The starting design is an 85-residue minibinder that lies along a strand of its target, a ubiquitin-like domain-containing protein from Agaricomycetes.

Target sequence: MGVGEEGEDIKPKLNVNIEYEGQICTMKLKSVTPFAKVFQAAEKRFNKEPGTLKFLFEGQRLRAEMTPAEVAMEDGDTIDAHLEQLGGAHCGQSMAST

Starting design: MEFRLELVNGKASKRFVREQIREAERIRRRGEAERYHEIIERMVKNGVRVDMSFDFEEGDGPSDEEILNMLLVAMEILLRRLRNQ

Co-folded model of the target and the binder:
Amino acid sequence: MGVGEEGEDIKPKLNVNIEYEGQICTMKLKSVTPFAKVFQAAEKRFNKEPGTLKFLFEGQRLRAEMTPAEVAMEDGDTIDAHLEQLGGAHCGQSMAST
Amino acid sequence: MEFRLELVNGKASKRFVREQIREAERIRRRGEAERYHEIIERMVKNGVRVDMSFDFEEGDGPSDEEILNMLLVAMEILLRRLRNQ
Repeated sequence: MGVGEEGEDIKPKLNVNIEYEGQICTMKLKSVTPFAKVFQAAEKRFNKEPGTLKFLFEGQRLRAEMTPAEVAMEDGDTIDAHLEQLGGAHCGQSMAST
Repeated sequence: MEFRLELVNGKASKRFVREQIREAERIRRRGEAERYHEIIERMVKNGVRVDMSFDFEEGDGPSDEEILNMLLVAMEILLRRLRNQ
């Protein structure tokens, strides 16, 4: 019932969780903050080189230029980080290497 | 900025935490602060949740050395809690 009273004049920060292999990094960020910096911080936190992780939110792959507002992210939401599968090879090399 | 360690399932012992503190101090002396990742991985495997909260718009976030120092403080707090139980 208070939704209409607050309006959008104040943009509170979101607590966004990024999870990778059982580790969680929580960041407070504005809903208009581009994910580019979020990914950089997460990559550093998880000790991964740029481009080695993909970031998913509710099954949607997030791009660096997107913002939490654009994907309707709410406070406390979680981004799932996974290793990027770049081999793209029909050769099945990933089957052999794990 | 805030750094918290929370015991999730009770596996981490006082001895384990003390050993991680010693390793973190060794890493700091060697200037190998980036290896804090190894300590975090062991903490997580031993049932400790590692949460780090910061205001992201204040720059690129903390340096490896800042993280290691804060991890040391958080582990000392965790150790104190375990001793008081």

The binder's second strand pairs with the target through backbone hydrogen bonds to Thr26 and Lys28. Just beyond that strand, binder Phe56 nestles between the target's strand and helix, while binder His37 meets the end of that helix. All structures and outcomes here are computed predictions, and none has been tested experimentally.

## Positions 36 and 37

What does Y36H/H37D do in the binder's second helix? The candidate scores below the starting design. Originally, Tyr36 grazes target Lys44 and Arg45, and His37 hydrogen-bonds to their backbone. The edited binder cannot be placed reliably, and neither edit can be blamed alone.

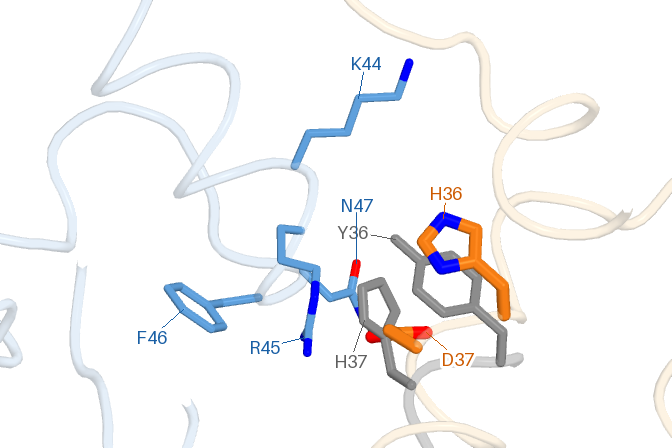
Y36H/H37D beside target Lys44, Arg45 and Asn47, with old side chains gray, new ones orange and target residues blue. The close-ups each come from a single predicted structure, whose polar contacts are dashed; only those that persist from model to model count as bonds in the text.

## Position 51

How does D51H fare on the pairing strand? The modelled interface improves, and this candidate becomes the incumbent. Asp51 only brushes target Ile24, whereas His51 rests against it and hydrogen-bonds to target Thr26. A ring with polar nitrogens probably suits this half-greasy, half-polar surface better than a carboxylate.

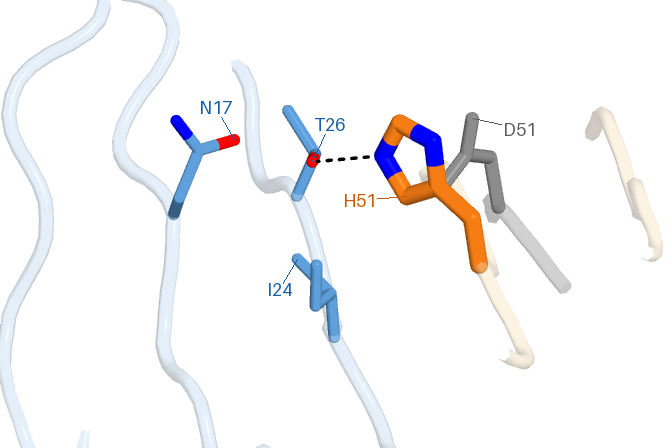
D51H with target Asn17, Ile24 and Thr26.

## Positions 44 and 62

Does V44H/P62D make a difference? It scores level with the incumbent and is not kept. In the second helix, His44 retains valine's contact with target Gly22 and adds a hydrogen bond to the backbone of target Glu21. In the loop, Asp62 loses proline's hold on target Arg45, so gains and losses may cancel.

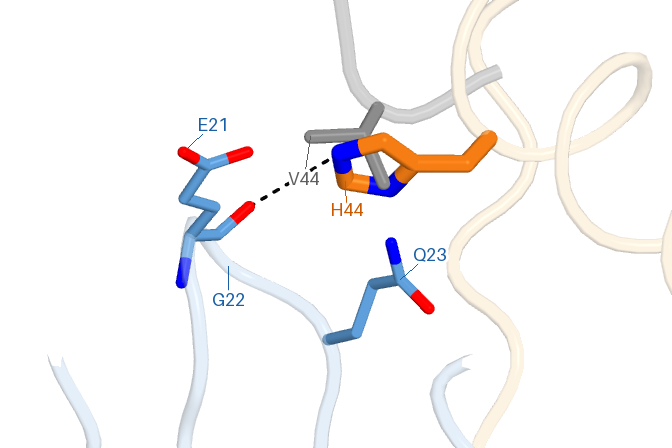
V44H near target Glu21, Gly22 and Gln23.

## Leucine at 56

What happens when F56L swaps a loop's aromatic ring for a branched side chain? The modelled interface improves greatly, and the edit is carried forward. Leu56 keeps phenylalanine's packing against target Met27, Leu29, Lys37 and Val38, gives up Thr33 and Ala41, and adds a hydrogen bond from its backbone to target Lys37.

Nearby, binder Phe54 now reaches target Ala41, and binder Glu57 forms a salt bridge with target Lys37. The smaller hydrophobic residue plausibly lets the whole segment settle more snugly.

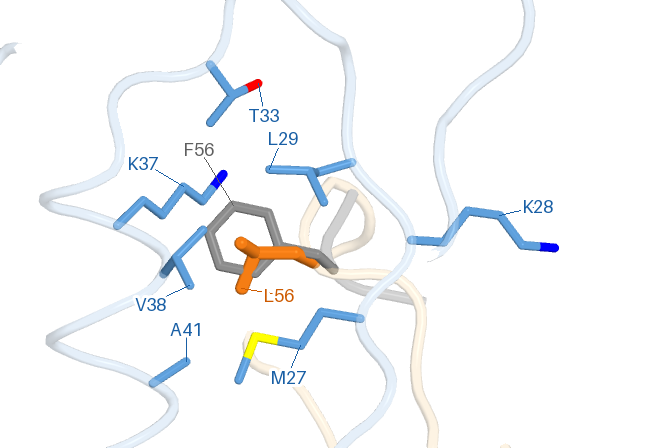
F56L among target Met27, Leu29, Lys37 and Val38.

## Position 50

What comes of putting proline in the pairing strand with V50P? The modelled interface holds steady, and the incumbent stays. Val50 makes backbone hydrogen bonds with target Gly22 and Ile24. Proline, which has no amide hydrogen, keeps only the latter but leans on target Gln23, perhaps in compensation.

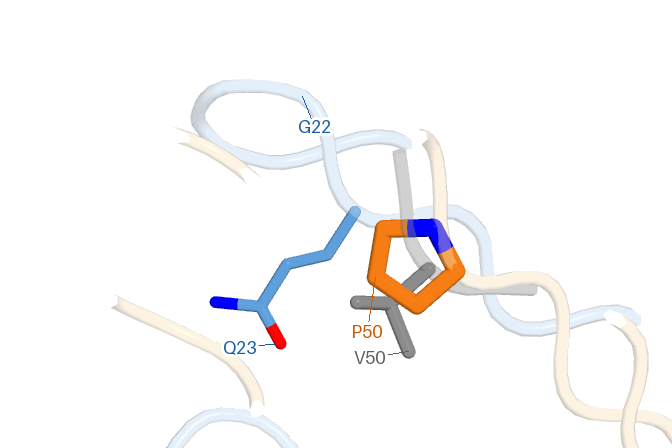
V50P beside target Gly22 and Gln23.

## Positions 57 and 67

How does E57W/I67D compare? It scores about the same and is set aside. Glu57 touches target Lys13, Leu29, Lys30, Thr33 and Lys37, while Trp57 finds no lasting partner. In the third helix, Asp67 replaces isoleucine's packing against target Arg45 with a salt bridge, which may offset that loss.

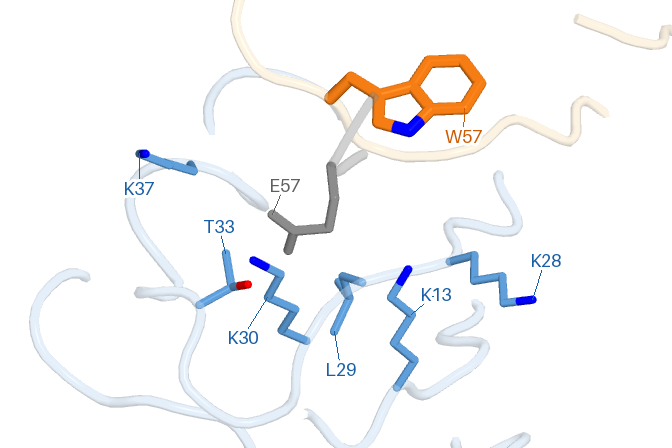
E57W with target Lys13, Lys30, Thr33 and Lys37.

## Positions 49 and 67

Does the conservative pair R49K/I67V matter? Predicted binding is essentially unchanged, so the incumbent remains. Arg49 skims target Gly22 and Ile24, and Lys49 skims only Gly22. The shorter Val67 draws back from target Arg45, suggesting that isoleucine's packing there contributes little.

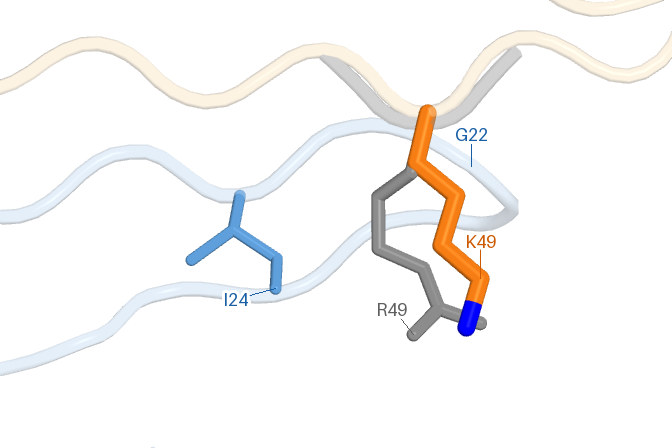
R49K near target Gly22 and Ile24.

## Position 40

What does I40T do in the second helix? The candidate scores on a par with the incumbent and is not adopted. Ile40 rests against target Gln23, which the smaller Thr40 hardly reaches. That packing appears dispensable here.

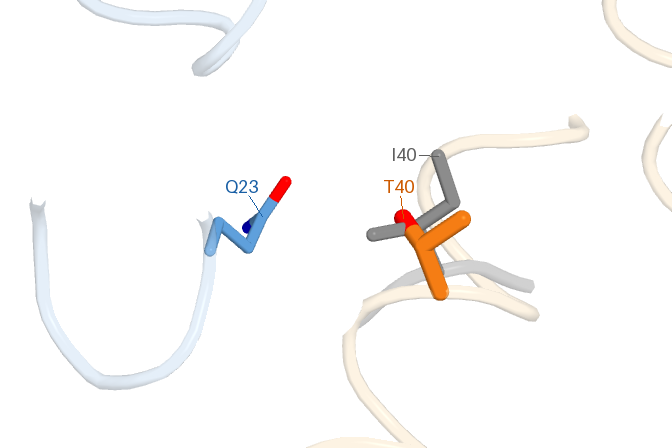
I40T beside target Gln23.

## Position 49

What if R49E reverses a charge on the strand? The modelled interface is much the same, and arginine stays. Either side chain makes only glancing contact with target Gly22 and Ile24, both uncharged, which may explain the indifference.

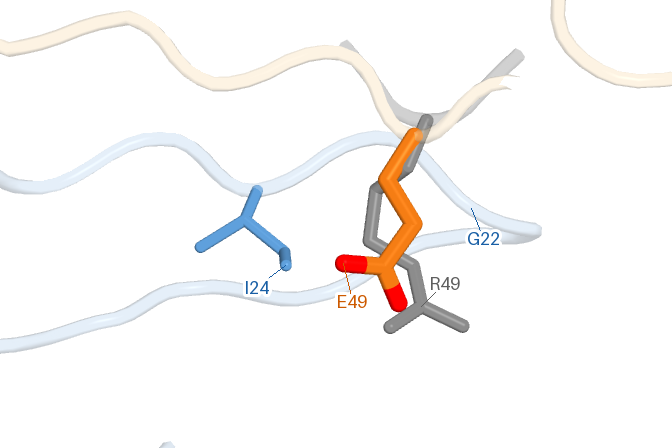
R49E with target Gly22 and Ile24.

## Leucine at 37, tyrosine at 55

Where does H37L/D55Y land? It scores far below the incumbent. Beforehand, His37 lies against target Asn47, and Asp55 forms a salt bridge with target Lys13 while touching Lys28. Afterwards, no dependable binding arrangement emerges. Removing an acid beside these lysines could be costly, but its effect cannot be separated from losing histidine.

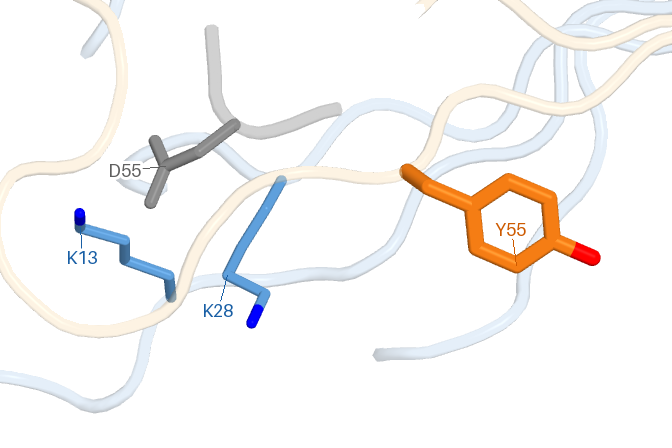
D55Y laid onto the earlier design's pose, with target Lys13 and Lys28.

## Tyrosine at 37, glutamate at 55

And H37Y/D55E at the same positions? This candidate is expected to be a weaker binder and is dropped. Tyr37 still meets target Asn47, and Glu55 preserves the salt bridge to target Lys13, so the local contacts do not explain the decline. Elsewhere, binder Glu57 loses its bridge to target Lys37, which may contribute.

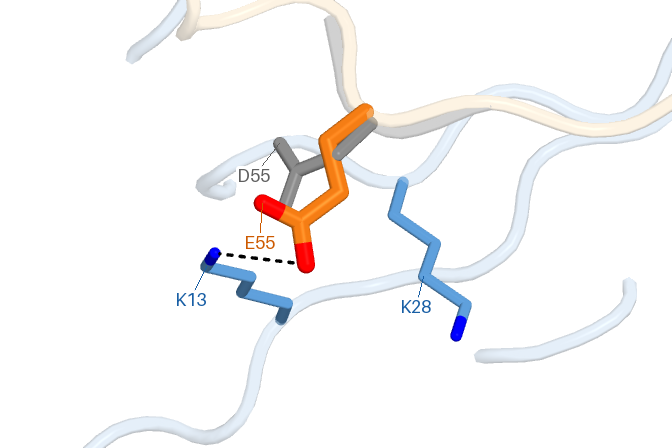
D55E beside target Lys13 and Lys28.

## Glutamate at 56

How does the loop respond to L56E? The modelled interface deteriorates sharply, so leucine stays. Of leucine's contacts, Glu56 retains only target Met27, losing Leu29, Lys37, Val38 and the backbone pairing with Lys28. The likely cause is the cost of stripping water from a charge in a largely hydrophobic pocket.

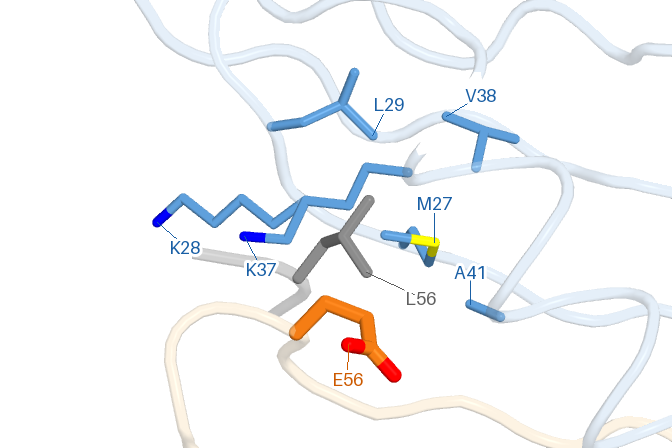
L56E among target Met27, Leu29, Lys37 and Val38.

## Position 53

Does lengthening a strand side chain with S53Q change anything? The candidate roughly ties with the incumbent, which is retained. Serine and glutamine both lie against target Thr26, and the extra length finds no new partner.

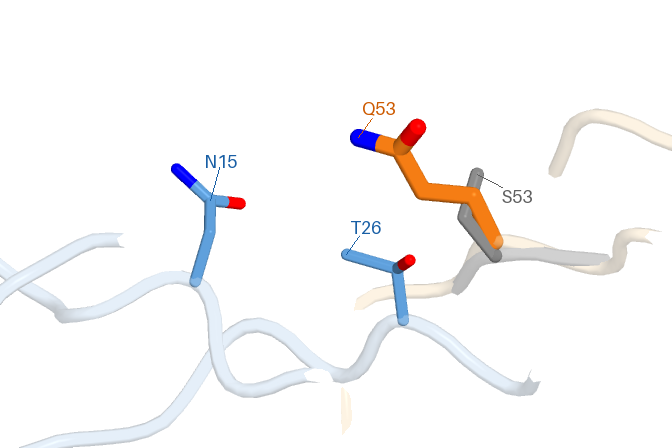
S53Q near target Asn15 and Thr26.

## Positions 1 and 50

What happens when proline returns in M1S/V50P? The candidate scores above the incumbent, and both edits are carried forward. Pro50 again trades valine's backbone bond with target Gly22 for packing against target Gln23. Neither Met1 nor Ser1 touches the target consistently. Since V50P alone is neutral, M1S or the combination seems responsible, though the contacts do not show how.

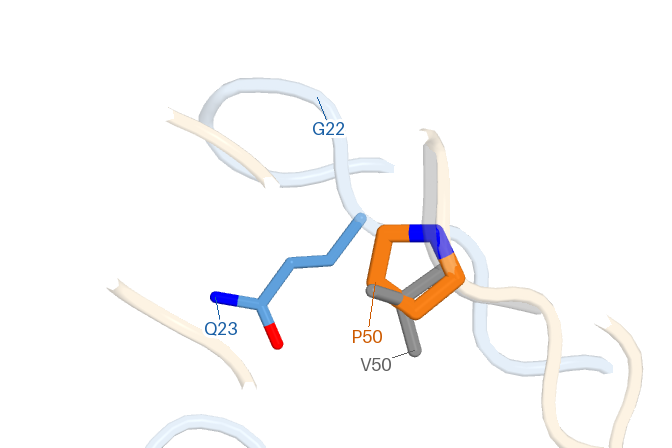
V50P with target Gly22 and Gln23.

## Position 11

What follows when K11R exchanges one positive side chain for another in a binder loop? The modelled interface neither improves nor deteriorates, and the incumbent stays. Neither Lys11 nor Arg11 keeps in contact with the target, so a swap that preserves the charge presumably has little to act on.

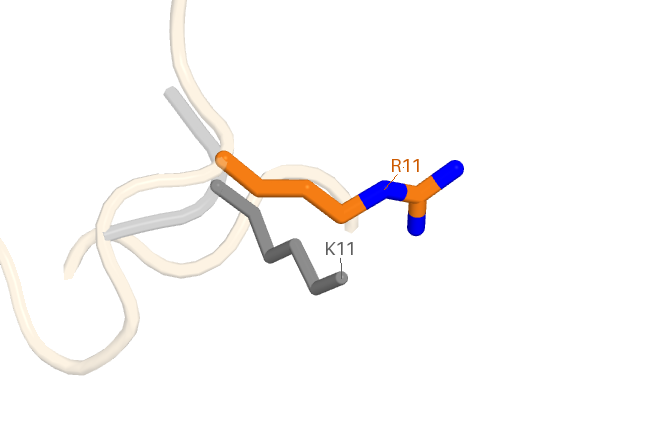
K11R, with no target residue close enough to be drawn.

## Positions 40 and 55

How do two familiar edits behave together as I40T/D55E? The result is expected to be a stronger binder and becomes the incumbent. Thr40 now hydrogen-bonds to target Gln23, where isoleucine simply packed, and Glu55 keeps aspartate's contacts with target Lys13 and Lys28. Binder Asp60 gains a salt bridge with target Lys44, although binder Glu57 sheds some contacts.

Binder Pro50, which also touches target Gln23, may give threonine a better setting than before, but neither edit can be credited alone.

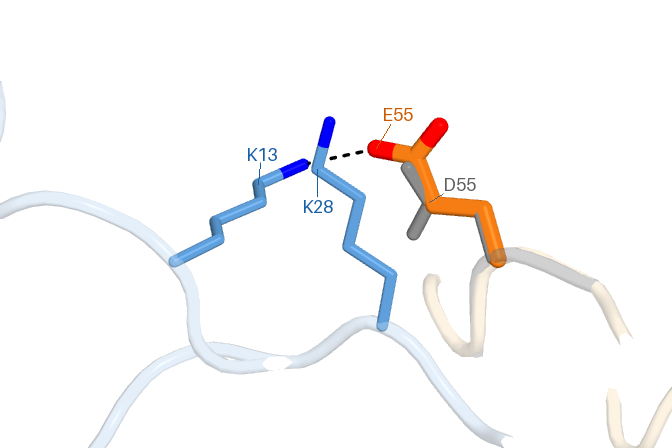
D55E with target Lys13 and Lys28.

## Positions 36 and 49

What does Y36E/R49S do, with one edit in the second helix and one on the pairing strand? The candidate scores far below the incumbent and is dropped. In the incumbent, Tyr36 hydrogen-bonds to the backbone of target Arg45, and Arg49 rests against target Ile24. With both replaced, the binder's position on the target becomes uncertain. Position 49 tolerates lysine and glutamate in earlier candidates, which points toward the loss of tyrosine, although neither of these two edits is tested alone.

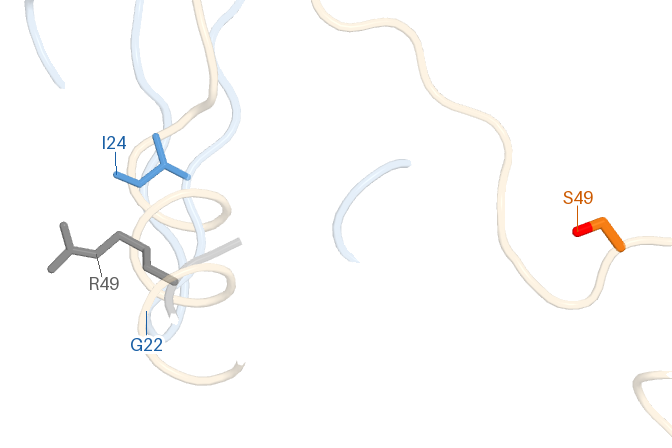
R49S laid onto the earlier design's pose, with target Gly22 and Ile24.

## The design and its target

The best design overall carries M1S/I40T/V50P/D51H/D55E/F56L. It scores far above the starting design, and its interface is predicted with confidence.

Final design: SEFRLELVNGKASKRFVREQIREAERIRRRGEAERYHEITERMVKNGVRPHMSFELEEGDGPSDEEILNMLLVAMEILLRRLRNQ

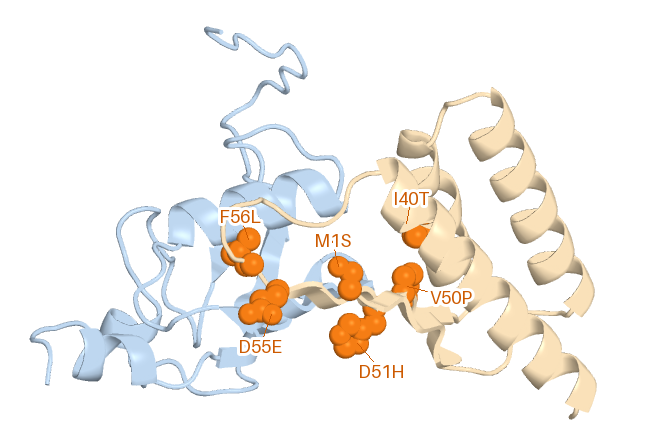
The whole final complex, with the target pale blue, the binder pale orange and the side chains that differ from the start as orange spheres.

The predictions favor a binder whose residues 50 to 56 pair through the backbone with target Ile24, Thr26 and Lys28. The clearest side-chain preference is at binder position 56, where a medium-sized hydrophobic residue fits among target Met27, Leu29, Lys37 and Val38: leucine scores far above both phenylalanine and glutamate. Binder Phe54 extends the hydrophobic contact, though it is never varied. At binder position 51, histidine is preferred to aspartate, probably because it can both pack and hydrogen-bond.

Around this core, the favored designs keep an acid at binder position 55, facing target Lys13, and keep binder Tyr36 and His37 at the end of the target's helix. The evidence for these comes only from paired edits, as does the support for binder Thr40 and Pro50 beside target Gln23. Binder position 49 accepts either charge, and positions 11 and 53 tolerate the swaps tried. The predictions argue against putting an acid in the pocket at 56, and suggest caution in replacing Tyr36 or His37 or removing the negative charge at 55.